Recognition of a lipoprotein by a designed antibody Fv

Target lipoprotein (residues written without a prefix): MIIGFVLLVSACGTDFCDAMPVSDDIYLNQESCQLVLDAIHERRPEAILLCGEVWREESDDKESTD

Starting Fv (heavy chain H: and light chain L:, each numbered sequentially): VH: EVQLVESGGGLVQPKGSLKLSCATSGFTFSNSYMHWVRQAPGKDLEWVARILSKSNNYATYYAASVKDRITISRDDSQSMLYLEMNSLRSEDTAMYYCVRAKPTIFFTALEFWGQGTTLTVSS VL: EIQMTQTTSSLSASLGDRVTISCRASQDSDGGLNWYQQQPDGAVKLLIYYDKILYSGVPSRFSGSGSGTDYSLTITNLEQEDIATYFCQQDDESSVTFGGGTKLEIK

A model of the two together, with the target as the first chain:
Amino acid sequence: MIIGFVLLVSACGTDFCDAMPVSDDIYLNQESCQLVLDAIHERRPEAILLCGEVWREESDDKESTD
Amino acid sequence: EVQLVESGGGLVQPKGSLKLSCATSGFTFSNSYMHWVRQAPGKDLEWVARILSKSNNYATYYAASVKDRITISRDDSQSMLYLEMNSLRSEDTAMYYCVRAKPTIFFTALEFWGQGTTLTVSS
Amino acid sequence: EIQMTQTTSSLSASLGDRVTISCRASQDSDGGLNWYQQQPDGAVKLLIYYDKILYSGVPSRFSGSGSGTDYSLTITNLEQEDIATYFCQQDDESSVTFGGGTKLEIK
């Protein structure tokens, strides 16, 4: 199940690969993550950013905050 | 709950030395950027120093006004931040805040502030 | 080093008012502009970061705007708890600079 969103930045510059978190924040919904993404894009239009879904596996303990 | 508790302030004589401490809890200290910010009575907030995380080799940065007199340091095993000050002057009289920065790639914001500890340098 | 100017050092307003606090930077910064609230007892809280992102738990009546070198903090529907001093701040890669602060009082 989706438990939130994390803002990711592409590490390789042309395609979205080797993504890394912009911060340790987990946003409750897409809209909240998008607001931060848009604010960064205003200053850094070259940055390749994505709001990624954070999933919780129903069979395991949570590692969902990272 | 995040806590930052400064200590070690007090009354000191000019040209004296003092070491401030900040005990932290409620977050992973070793991946945090930490700052000291001060405020003289009735004056502006003034950044003093920062120290980066272990993964950034604990790099240190200082305000030009305090360079060479002040050392920021940390002990990750005890989750402690320190500020050692030498050759104290009356203008070093201030409230000193321990601050945790928000860990982010694109920006730095001073997210959590302690209550402060007061240093008074007698005239 | 970036210099931050808040030309209004003190500002009085009535409960329920809308106020705008200005901040000017000597140059633009890639790290964006942040806003802090300092209570009369000295406690400091982050309000806005990266020009306009509202920090978690901050009421939506606070907002940030501006770009380049000119920035504003807007507070609507002023409440008693908003009695505070407001600081802007930027960092460049080597240093952190605060504005001189704007003290807000309720008439």
């Amino acid at each position: 199940m989706i438990i939130g969103f994390v803002l990711l930045v592409s590490a390789c510059g042309t395609d979205f690969c080797d993504a890394m978190p912009v911060s340790d924040d987990i946003y409750l919904n897409q809209e909240s993550c998008q607001l931060v993404l848009d604010a960064i894009h205003e200053r850094r239009p070259e940055a390749i950013l994505l709001c990624g879904e954070v999933w919780r596996e129903e069979s395991d303990d949570k590692e969902s905050t990272d | 709950e995040v806590q930052l508790v400064e200590s070690g302030g007090g009354l000191v004589q000019p040209k004296g030395s003092l070491k401030l401490s900040c005990a932290t809890s409620g977050f992973t200290f070793s991946n945090s950027y930490m700052h000291w910010v001060r405020q003289a009575p009735g004056k502006d907030l003034e950044w003093v120093a920062r120290i980066l995380s272990k993964s950034n080799n604990y790099a240190t940065y200082y305000a030009a006004s305090v360079k060479d007199r002040i050392t920021i340091s940390r002990d990750d095993s005890q989750s402690m931040l320190y500020l050692e000050m030498n050759s104290l002057r009356s203008e070093d009289t201030a409230m000193y805040y321990c601050v945790r920065a928000k860990p982010t790639i694109f920006f730095t914001a001073l997210e959590f502030w302690g209550q402060g500890t007061t240093l008074t340098v007698s005239s | 080093e970036i210099q931050m100017t808040q030309t209004t050092s003190s500002l009085s307003a009535s409960l329920g008012d809308r106020v705008t606090i200005s901040c000017r930077a000597s140059q633009d910064s890639d790290g964006g502009l942040n806003w802090y609230q300092q209570q009369p007892d000295g406690a400091v809280k982050l309000l806005i970061y990266y020009d306009k992102i509202l920090y978690s738990g901050v009421p939506s009546r606070f907002s940030g705007s501006g770009s380049g070198t000119d920035y504003s903090l807007t507070i609507t529907n002023l409440e008693q708890e908003d009695i505070a001093t407001y600081f802007c701040q930027q960092d460049d890669e080597s240093s952190v600079t605060f504005g001189g602060g704007t003290k807000l009082e309720i008439k």

All structures and effects on binding described here come from computational prediction, not from laboratory measurement.

1. Following H:I105V + L:G32I + L:D51S, the complex is predicted to bind far more weakly than with the starting design, which remains the current lead. In the lead, H:Ile105 rests against the target's Met20 and Val22, L:Asp51 forms a salt bridge with Arg43, and L:Gly32 grazes that same arginine. Serine gives up the charge, and isoleucine adds bulk nearby. Either could hurt, but the mutant has no reliable bound structure to show which.

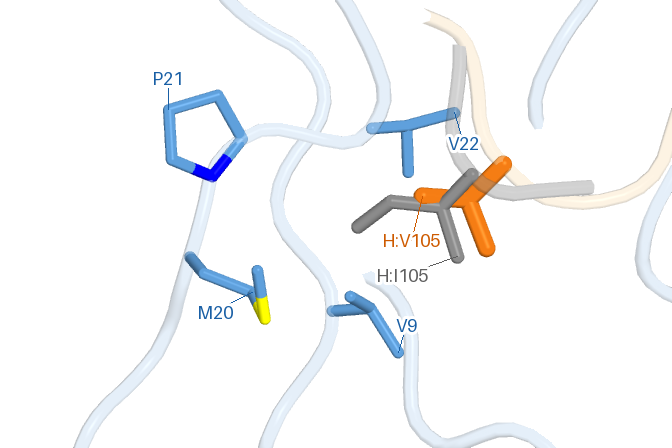
H:I105V beside Val9, Met20 and Val22, with the old side chain gray, the new one orange and target residues blue. Here and below, any dashes link polar atoms that lie close in one sampled model; the text follows the consensus of the predictions, so the two can differ.

2. In the H:I105V + L:D30Y + L:G32Y + L:D51E variant, predicted recognition of the target is poorer than in the current lead. Glutamate preserves the charge that pairs with Arg43 but carries it on a longer arm, while two tyrosines replace small residues that only brush this arginine. Crowding is plausible, as is lost packing from the shorter H:Val105, although the new contacts remain uncertain.

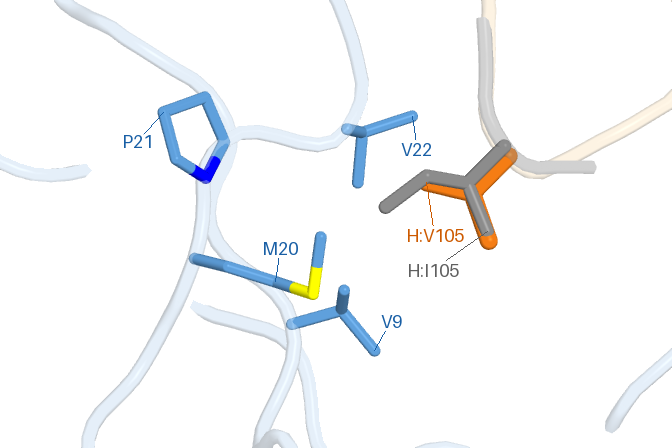
H:I105V with the target's Val9, Met20, Pro21 and Val22.

3. The H:K102N + H:P103M + H:I105S + H:F106L mutant should bind the target less avidly than the current lead. H:Phe106 normally nestles among Val9, Val22, Ile40, Arg44, Ala47 and Leu49, whereas leucine packs only against Val9 and makes a backbone hydrogen bond to Arg44. H:Ser105 leaves Met20 and Val22, and the salt bridges from H:Lys102 to Asp25 and L:Lys52 to Glu42 disappear. H:Met103 takes over position 105's backbone hydrogen bond with Val22, and H:Arg100 pairs with Asp24, but such gains apparently cannot offset the losses.

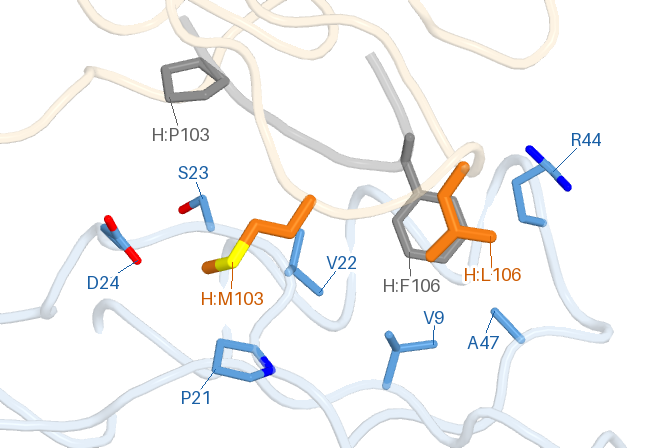
H:F106L + H:P103M near the target's Val9, Val22, Ser23, Asp24 and Arg44.

4. Following H:F107L + L:D30G + L:G32T + L:I53F, the complex shows impaired binding in the prediction. In the lead, H:Phe107 covers Ile40 and L:Ile53 meets Val36 and Ala39, which together form a nonpolar face of a target helix. The replacements at these two positions remain hydrophobic but differ in shape. They may fit the helix less well, though no dependable placement separates their effect from that of the other edits.

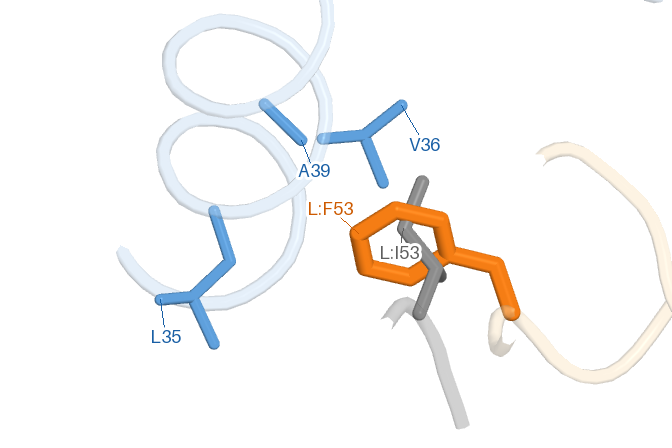
L:I53F beside the target's Leu35, Val36 and Ala39.

5. In the L:Y49W + L:Y50W + L:D51E variant, recognition is computed to be poorer than in the current lead. Locally, little seems amiss: L:Trp49 reaches Val36, and L:Glu51 retains the Arg43 salt bridge. L:Trp50 keeps the tyrosine's packing against Ala39, Ile40 and Arg43 and adds a hydrogen bond to the Ala39 backbone. Across the interface, however, H:Ile105 loses Met20 and Val22, including its backbone hydrogen bond. The larger light-chain residues may shift the target away from the heavy chain.

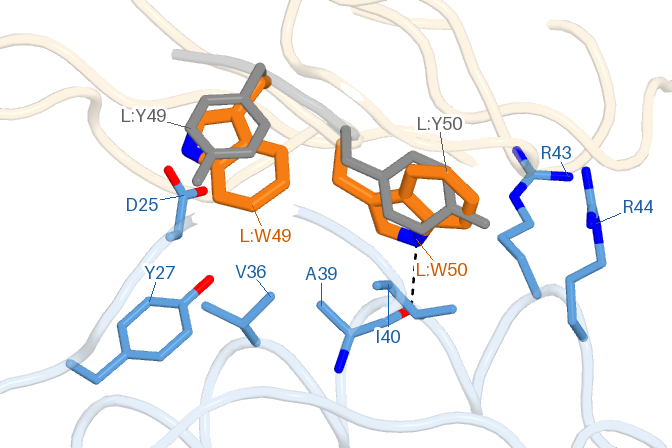
L:Y50W + L:Y49W with the target's Val36, Ala39, Ile40 and Arg43.

6. The L:D30W + L:L33Y + L:Y50D + L:K52H mutant is expected to bind far less avidly than the current lead. Aspartate removes the L:Tyr50 ring from Ala39, Ile40 and Arg43, and histidine, mostly neutral, is a poor substitute for the lysine paired with Glu42. The other edits introduce large rings near Arg43. No trustworthy complex emerges, so loss of the helix contacts is only a likely explanation.

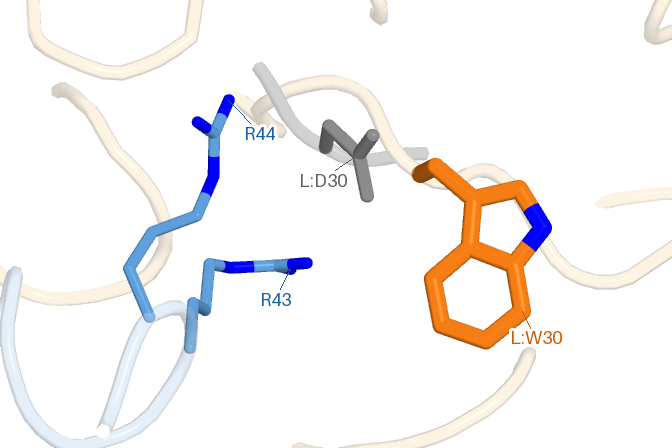
L:D30W overlaid on the earlier design's pose, beside the target's Arg43 and Arg44.

7. Following H:R100G + H:F106G + H:F107Y + L:Y49F, predicted binding is severely impaired. Glycine deletes the ring that fills the hydrophobic pocket around Val9, Val22, Ile40 and Leu49, while H:Tyr107 adds a hydroxyl to a ring that lay against Ile40. H:Arg100 and L:Tyr49 have little contact to lose. The emptied pocket is the chief suspect, perhaps with a more flexible loop, but the bound arrangement is unresolved.

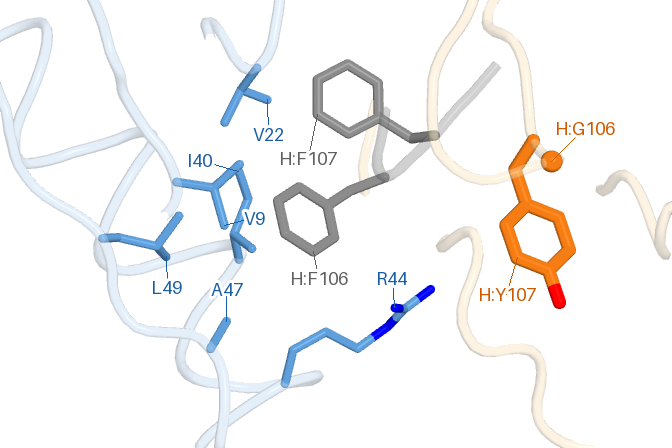
H:F106G + H:F107Y overlaid on the earlier design's pose, among the target's Val9, Val22, Ile40 and Leu49.

8. In the H:T104I + L:S29T + L:D30Q + L:I53R variant, modelled recognition is much poorer than in the current lead. Before the edits, H:Thr104 lies against Ser23, the L:Ser29 backbone bonds to Arg43, and L:Ile53 covers Val36 and Ala39. Arginine would bring a long, charged side chain to that nonpolar patch, where shedding water is costly. This is an inference from the lead, since the mutant cannot be placed with confidence.

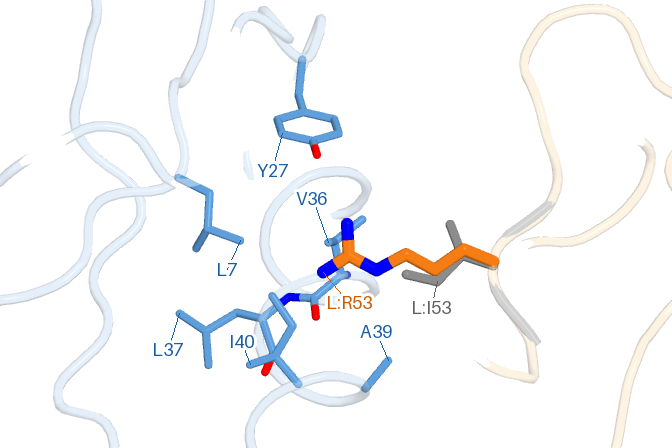
L:I53R overlaid on the earlier design's pose, near the target's Val36, Ala39 and Ile40.

9. The H:P103I + L:D30S + L:L33R + L:K52E mutant is predicted to bind about as well as the current lead, and is not carried forward. L:Glu52 still touches Ala39 but replaces the Glu42 salt bridge with a meeting of like charges, and L:Arg33 similarly approaches Arg43. H:Thr104 gains Val22 as H:Phe106 loses Val9. These contacts do not readily explain the tolerance, though they suggest that the Glu42 bridge is dispensable.

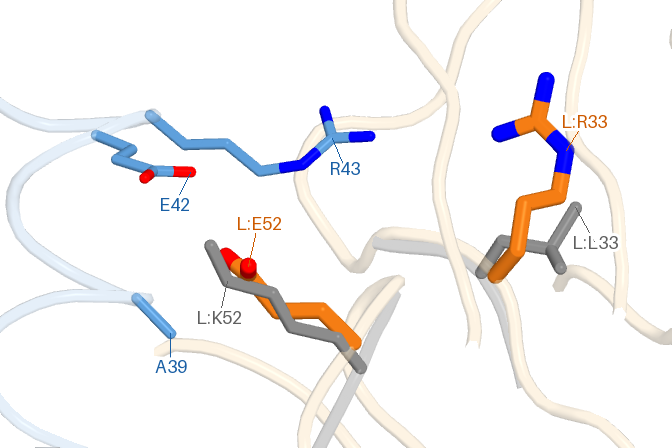
L:K52E + L:L33R with the target's Ala39, Glu42 and Arg43.

10. Following H:S32Y + H:N57G + H:I105Y + L:I53L, the complex shows improved predicted binding, and this mutant becomes the current lead. H:Tyr105 preserves the packing against Met20 and Val22 and the backbone hydrogen bond with Val22, while its larger side chain also reaches Val9. Neighbouring H:Thr104 gains Val22. L:Leu53 covers Val36 and Ala39 as isoleucine did, and H:Tyr32 and H:Gly57 make no lasting contact. Fuller coverage of the hydrophobic surface may explain the gain, although no edit is tested alone.

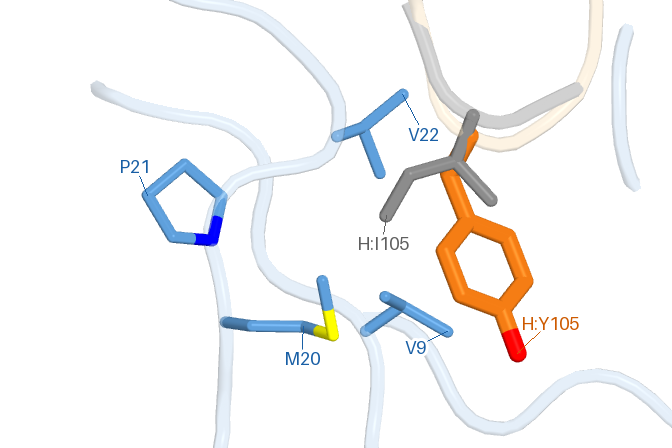
H:I105Y beside the target's Val9, Met20 and Val22.

11. In the H:F106Y + H:F107L + L:Y49F + L:D51N variant, recognition is expected to be far poorer than in the current lead. The edits look conservative, yet tyrosine brings a hydroxyl to the largely nonpolar pocket of H:Phe106, leucine removes a ring from Ile40, and asparagine cannot form the salt bridge with Arg43. Several small mismatches may add up, but there is no reliable structure in which to weigh them.

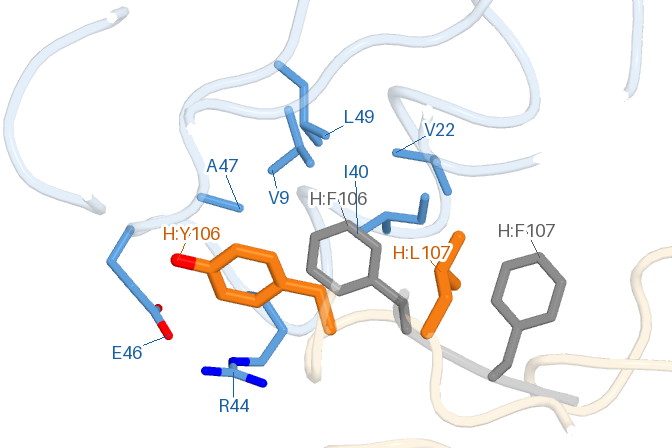
H:F106Y + H:F107L among the target's Val9, Val22, Ile40, Arg44 and Leu49.

12. The H:P103K + L:S29I + L:S94D mutant should bind much as the current lead does, and the lead is retained. L:Ile29 keeps serine's hydrogen bond to Arg43, which is made by the backbone and so can survive a change of side chain. The salt bridge from L:Asp28 to Arg43 is lost without evident net cost. H:Lys103 only skims Ser23, and L:Asp94 has no persistent contact.

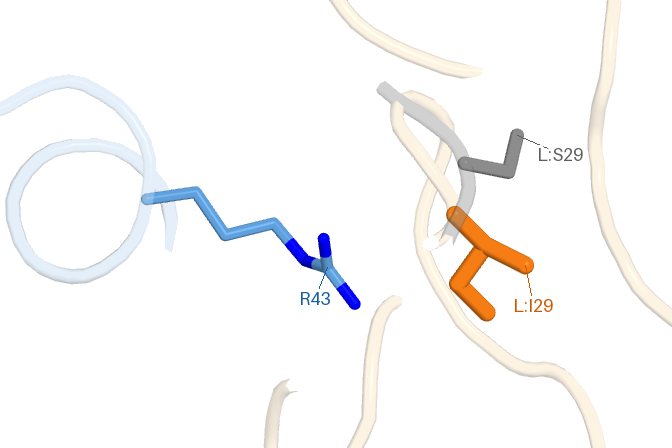
L:S29I beside the target's Arg43.

13. Following H:K102L + H:Y105I + L:L53I, computed binding is greatly impaired. Two edits restore starting residues, withdrawing the tyrosine that reaches Val9 and changing the branching beside Val36 and Ala39. The remaining edit removes the positive charge that pairs with Asp25. Losing both that salt bridge and the aromatic packing could loosen the hold on the target's Met20 to Asp25 loop, although the mutant's own contacts are undetermined.

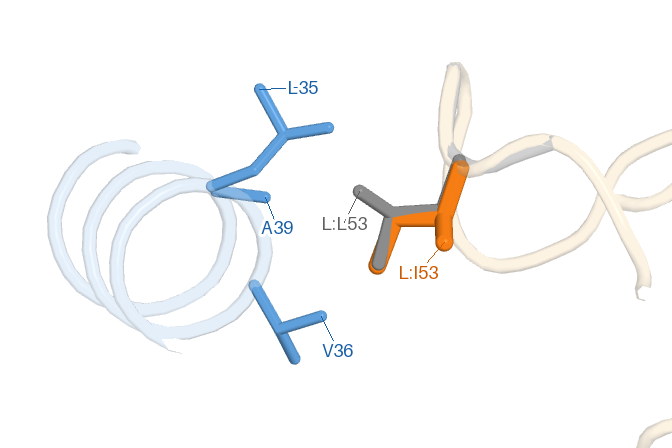
L:L53I overlaid on the earlier design's pose, beside the target's Leu35, Val36 and Ala39.

14. In the H:N31S + H:K102L + H:Y105I + L:L53I variant, predicted recognition is far poorer than in the current lead. This repeats the preceding mutant with an extra edit at H:Asn31, which has no stable contact with the target. Again no convincing complex forms, and serine apparently does not make up for removing the side chains that meet Asp25 and Val9.

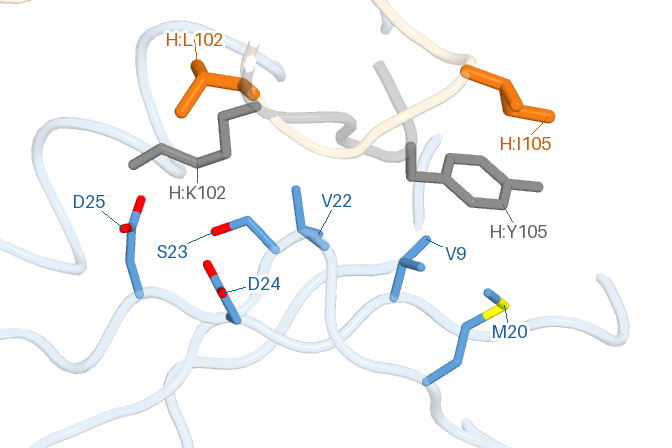
H:Y105I + H:K102L overlaid on the earlier design's pose, with the target's Val9, Met20, Val22 and Asp25.

15. The H:F107Y + L:Y50A + L:D51E mutant is expected to bind much less avidly than the current lead. H:Phe107 and L:Tyr50 converge on Ile40 from the two chains, and L:Tyr50 also lies against Ala39 and Arg43. Alanine removes most of that side chain's surface, while glutamate lengthens the arginine's acidic partner. Poorer packing on the helix is a reasonable reading, with the new geometry left uncertain.

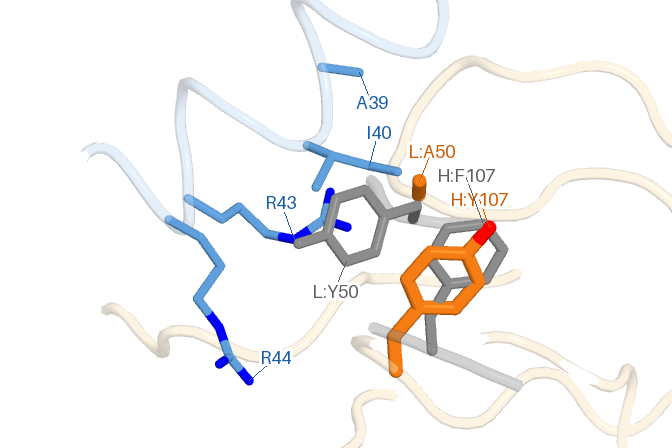
L:Y50A + H:F107Y near the target's Ala39, Ile40, Arg43 and Arg44.

16. Following H:Y105F + H:F106S + L:D51T, the complex shows sharply impaired binding in the prediction. Phenylalanine keeps a ring at the position facing Val9, Met20 and Val22, making it chemically the mildest change. Serine is too small and polar to fill the pocket of H:Phe106, and threonine offers Arg43 no charge. These two are the likelier causes, though no well-defined pose confirms it.

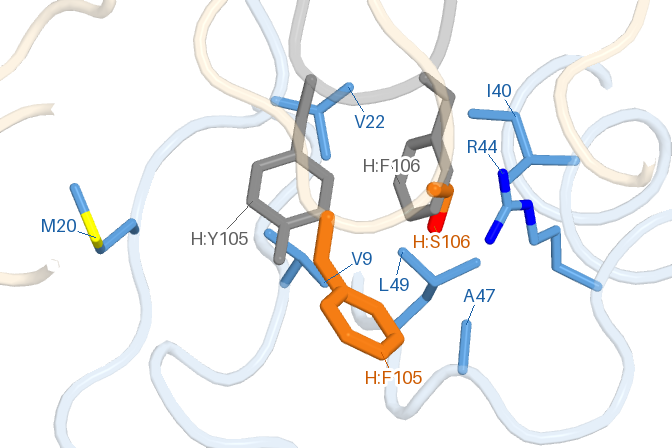
H:F106S + H:Y105F among the target's Val9, Met20, Val22, Ile40 and Leu49.

17. In the H:Y105W + H:F106Q + L:G32A variant, modelled recognition falls far below that of the current lead. Glutamine offers a polar amide to the pocket that held phenylalanine, tryptophan enlarges the ring beside Met20 and Val22, and alanine adds a methyl group near Arg43. The mutant's placement is unreliable, but keeping L:Tyr50 and L:Asp51 is evidently not enough to offset these changes.

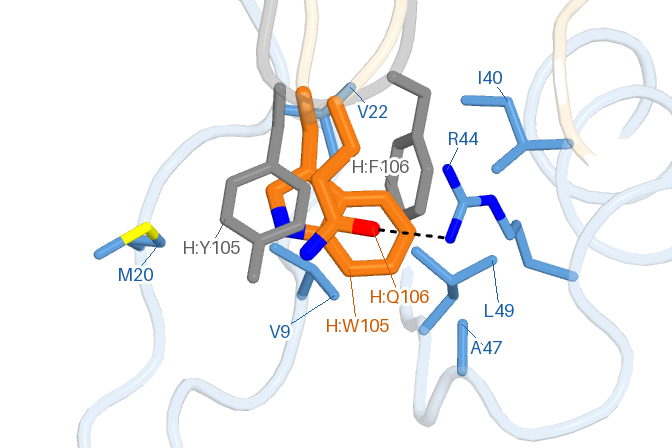
H:Y105W + H:F106Q with the target's Val9, Met20, Val22, Ile40 and Leu49.

18. The H:A109Y + L:S29I + L:G31N mutant is predicted to bind more avidly than the current lead, and replaces it. H:Lys102, itself unchanged, now pairs with Asp24 as well as Asp25. H:Tyr109 makes no sustained contact, and L:Asn31 only brushes Arg44. As in mutant 12, L:Ile29 keeps the backbone bond to Arg43 while L:Asp28 loses its salt bridge. The benefit may be indirect, perhaps through the positioning of the loop bearing H:Lys102, and cannot be assigned to one edit.

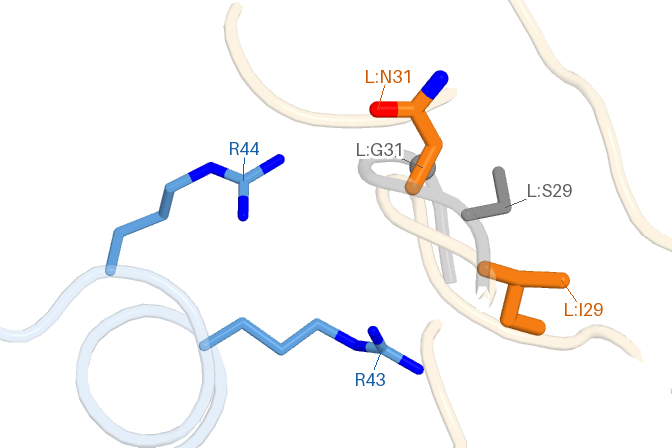
L:S29I + L:G31N beside the target's Arg43 and Arg44.

Mutant 18 is the best design overall, carrying H:S32Y + H:N57G + H:I105Y + H:A109Y + L:S29I + L:G31N + L:I53L. Its predicted binding is far better than that of the starting Fv, and its interface is modelled with moderate confidence.

Final sequence: VH: EVQLVESGGGLVQPKGSLKLSCATSGFTFSNYYMHWVRQAPGKDLEWVARILSKSNGYATYYAASVKDRITISRDDSQSMLYLEMNSLRSEDTAMYYCVRAKPTYFFTYLEFWGQGTTLTVSS VL: EIQMTQTTSSLSASLGDRVTISCRASQDIDNGLNWYQQQPDGAVKLLIYYDKLLYSGVPSRFSGSGSGTDYSLTITNLEQEDIATYFCQQDDESSVTFGGGTKLEIK

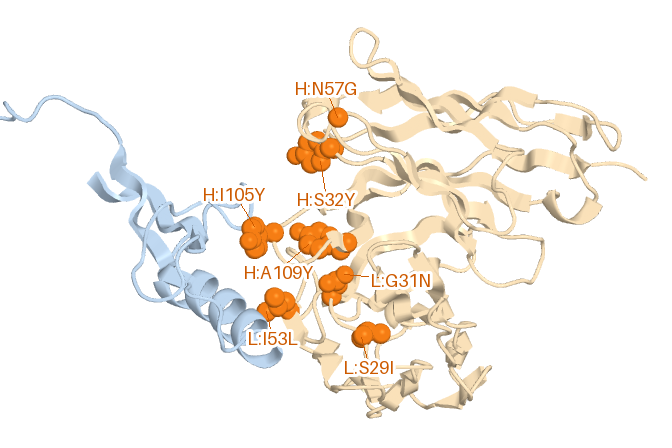
The whole final complex, with the target pale blue, the binder pale orange and side chains that differ from the start as orange spheres.

For this target, the predictions favor an aromatic cluster in the heavy chain's third binding loop. H:Phe106 fills the pocket lined by Val9, Val22, Ile40, Arg44, Ala47 and Leu49, and H:Phe107 covers Ile40. H:Tyr105 spans Val9, Met20 and Val22 while keeping a backbone hydrogen bond with Val22. The light chain continues this surface along the target helix, with the ring of L:Tyr50 against Ala39, Ile40 and Arg43, and the aliphatic L:Leu53 against Leu35, Val36 and Ala39.

Around that core, they favor a positive H:Lys102 facing Asp24 and Asp25, and the short, acidic L:Asp51 facing Arg43. Hydrogen bonds from L:Tyr71 and the backbone of L:Ile29 also engage Arg43, and the L:Asp30 backbone engages Arg44. The salt bridges of L:Asp28 and L:Lys52 appear more expendable.

The changes to avoid are smaller or more polar replacements for H:Phe106, loss of the L:Tyr50 ring, loss of charge at H:Lys102 or L:Asp51, and extra bulk at L:Gly32 or along the helix-facing side of the light chain. Because the edits always come in groups, these preferences are inferences. Together they suggest that a new contact helps only if both chains stay seated on the target.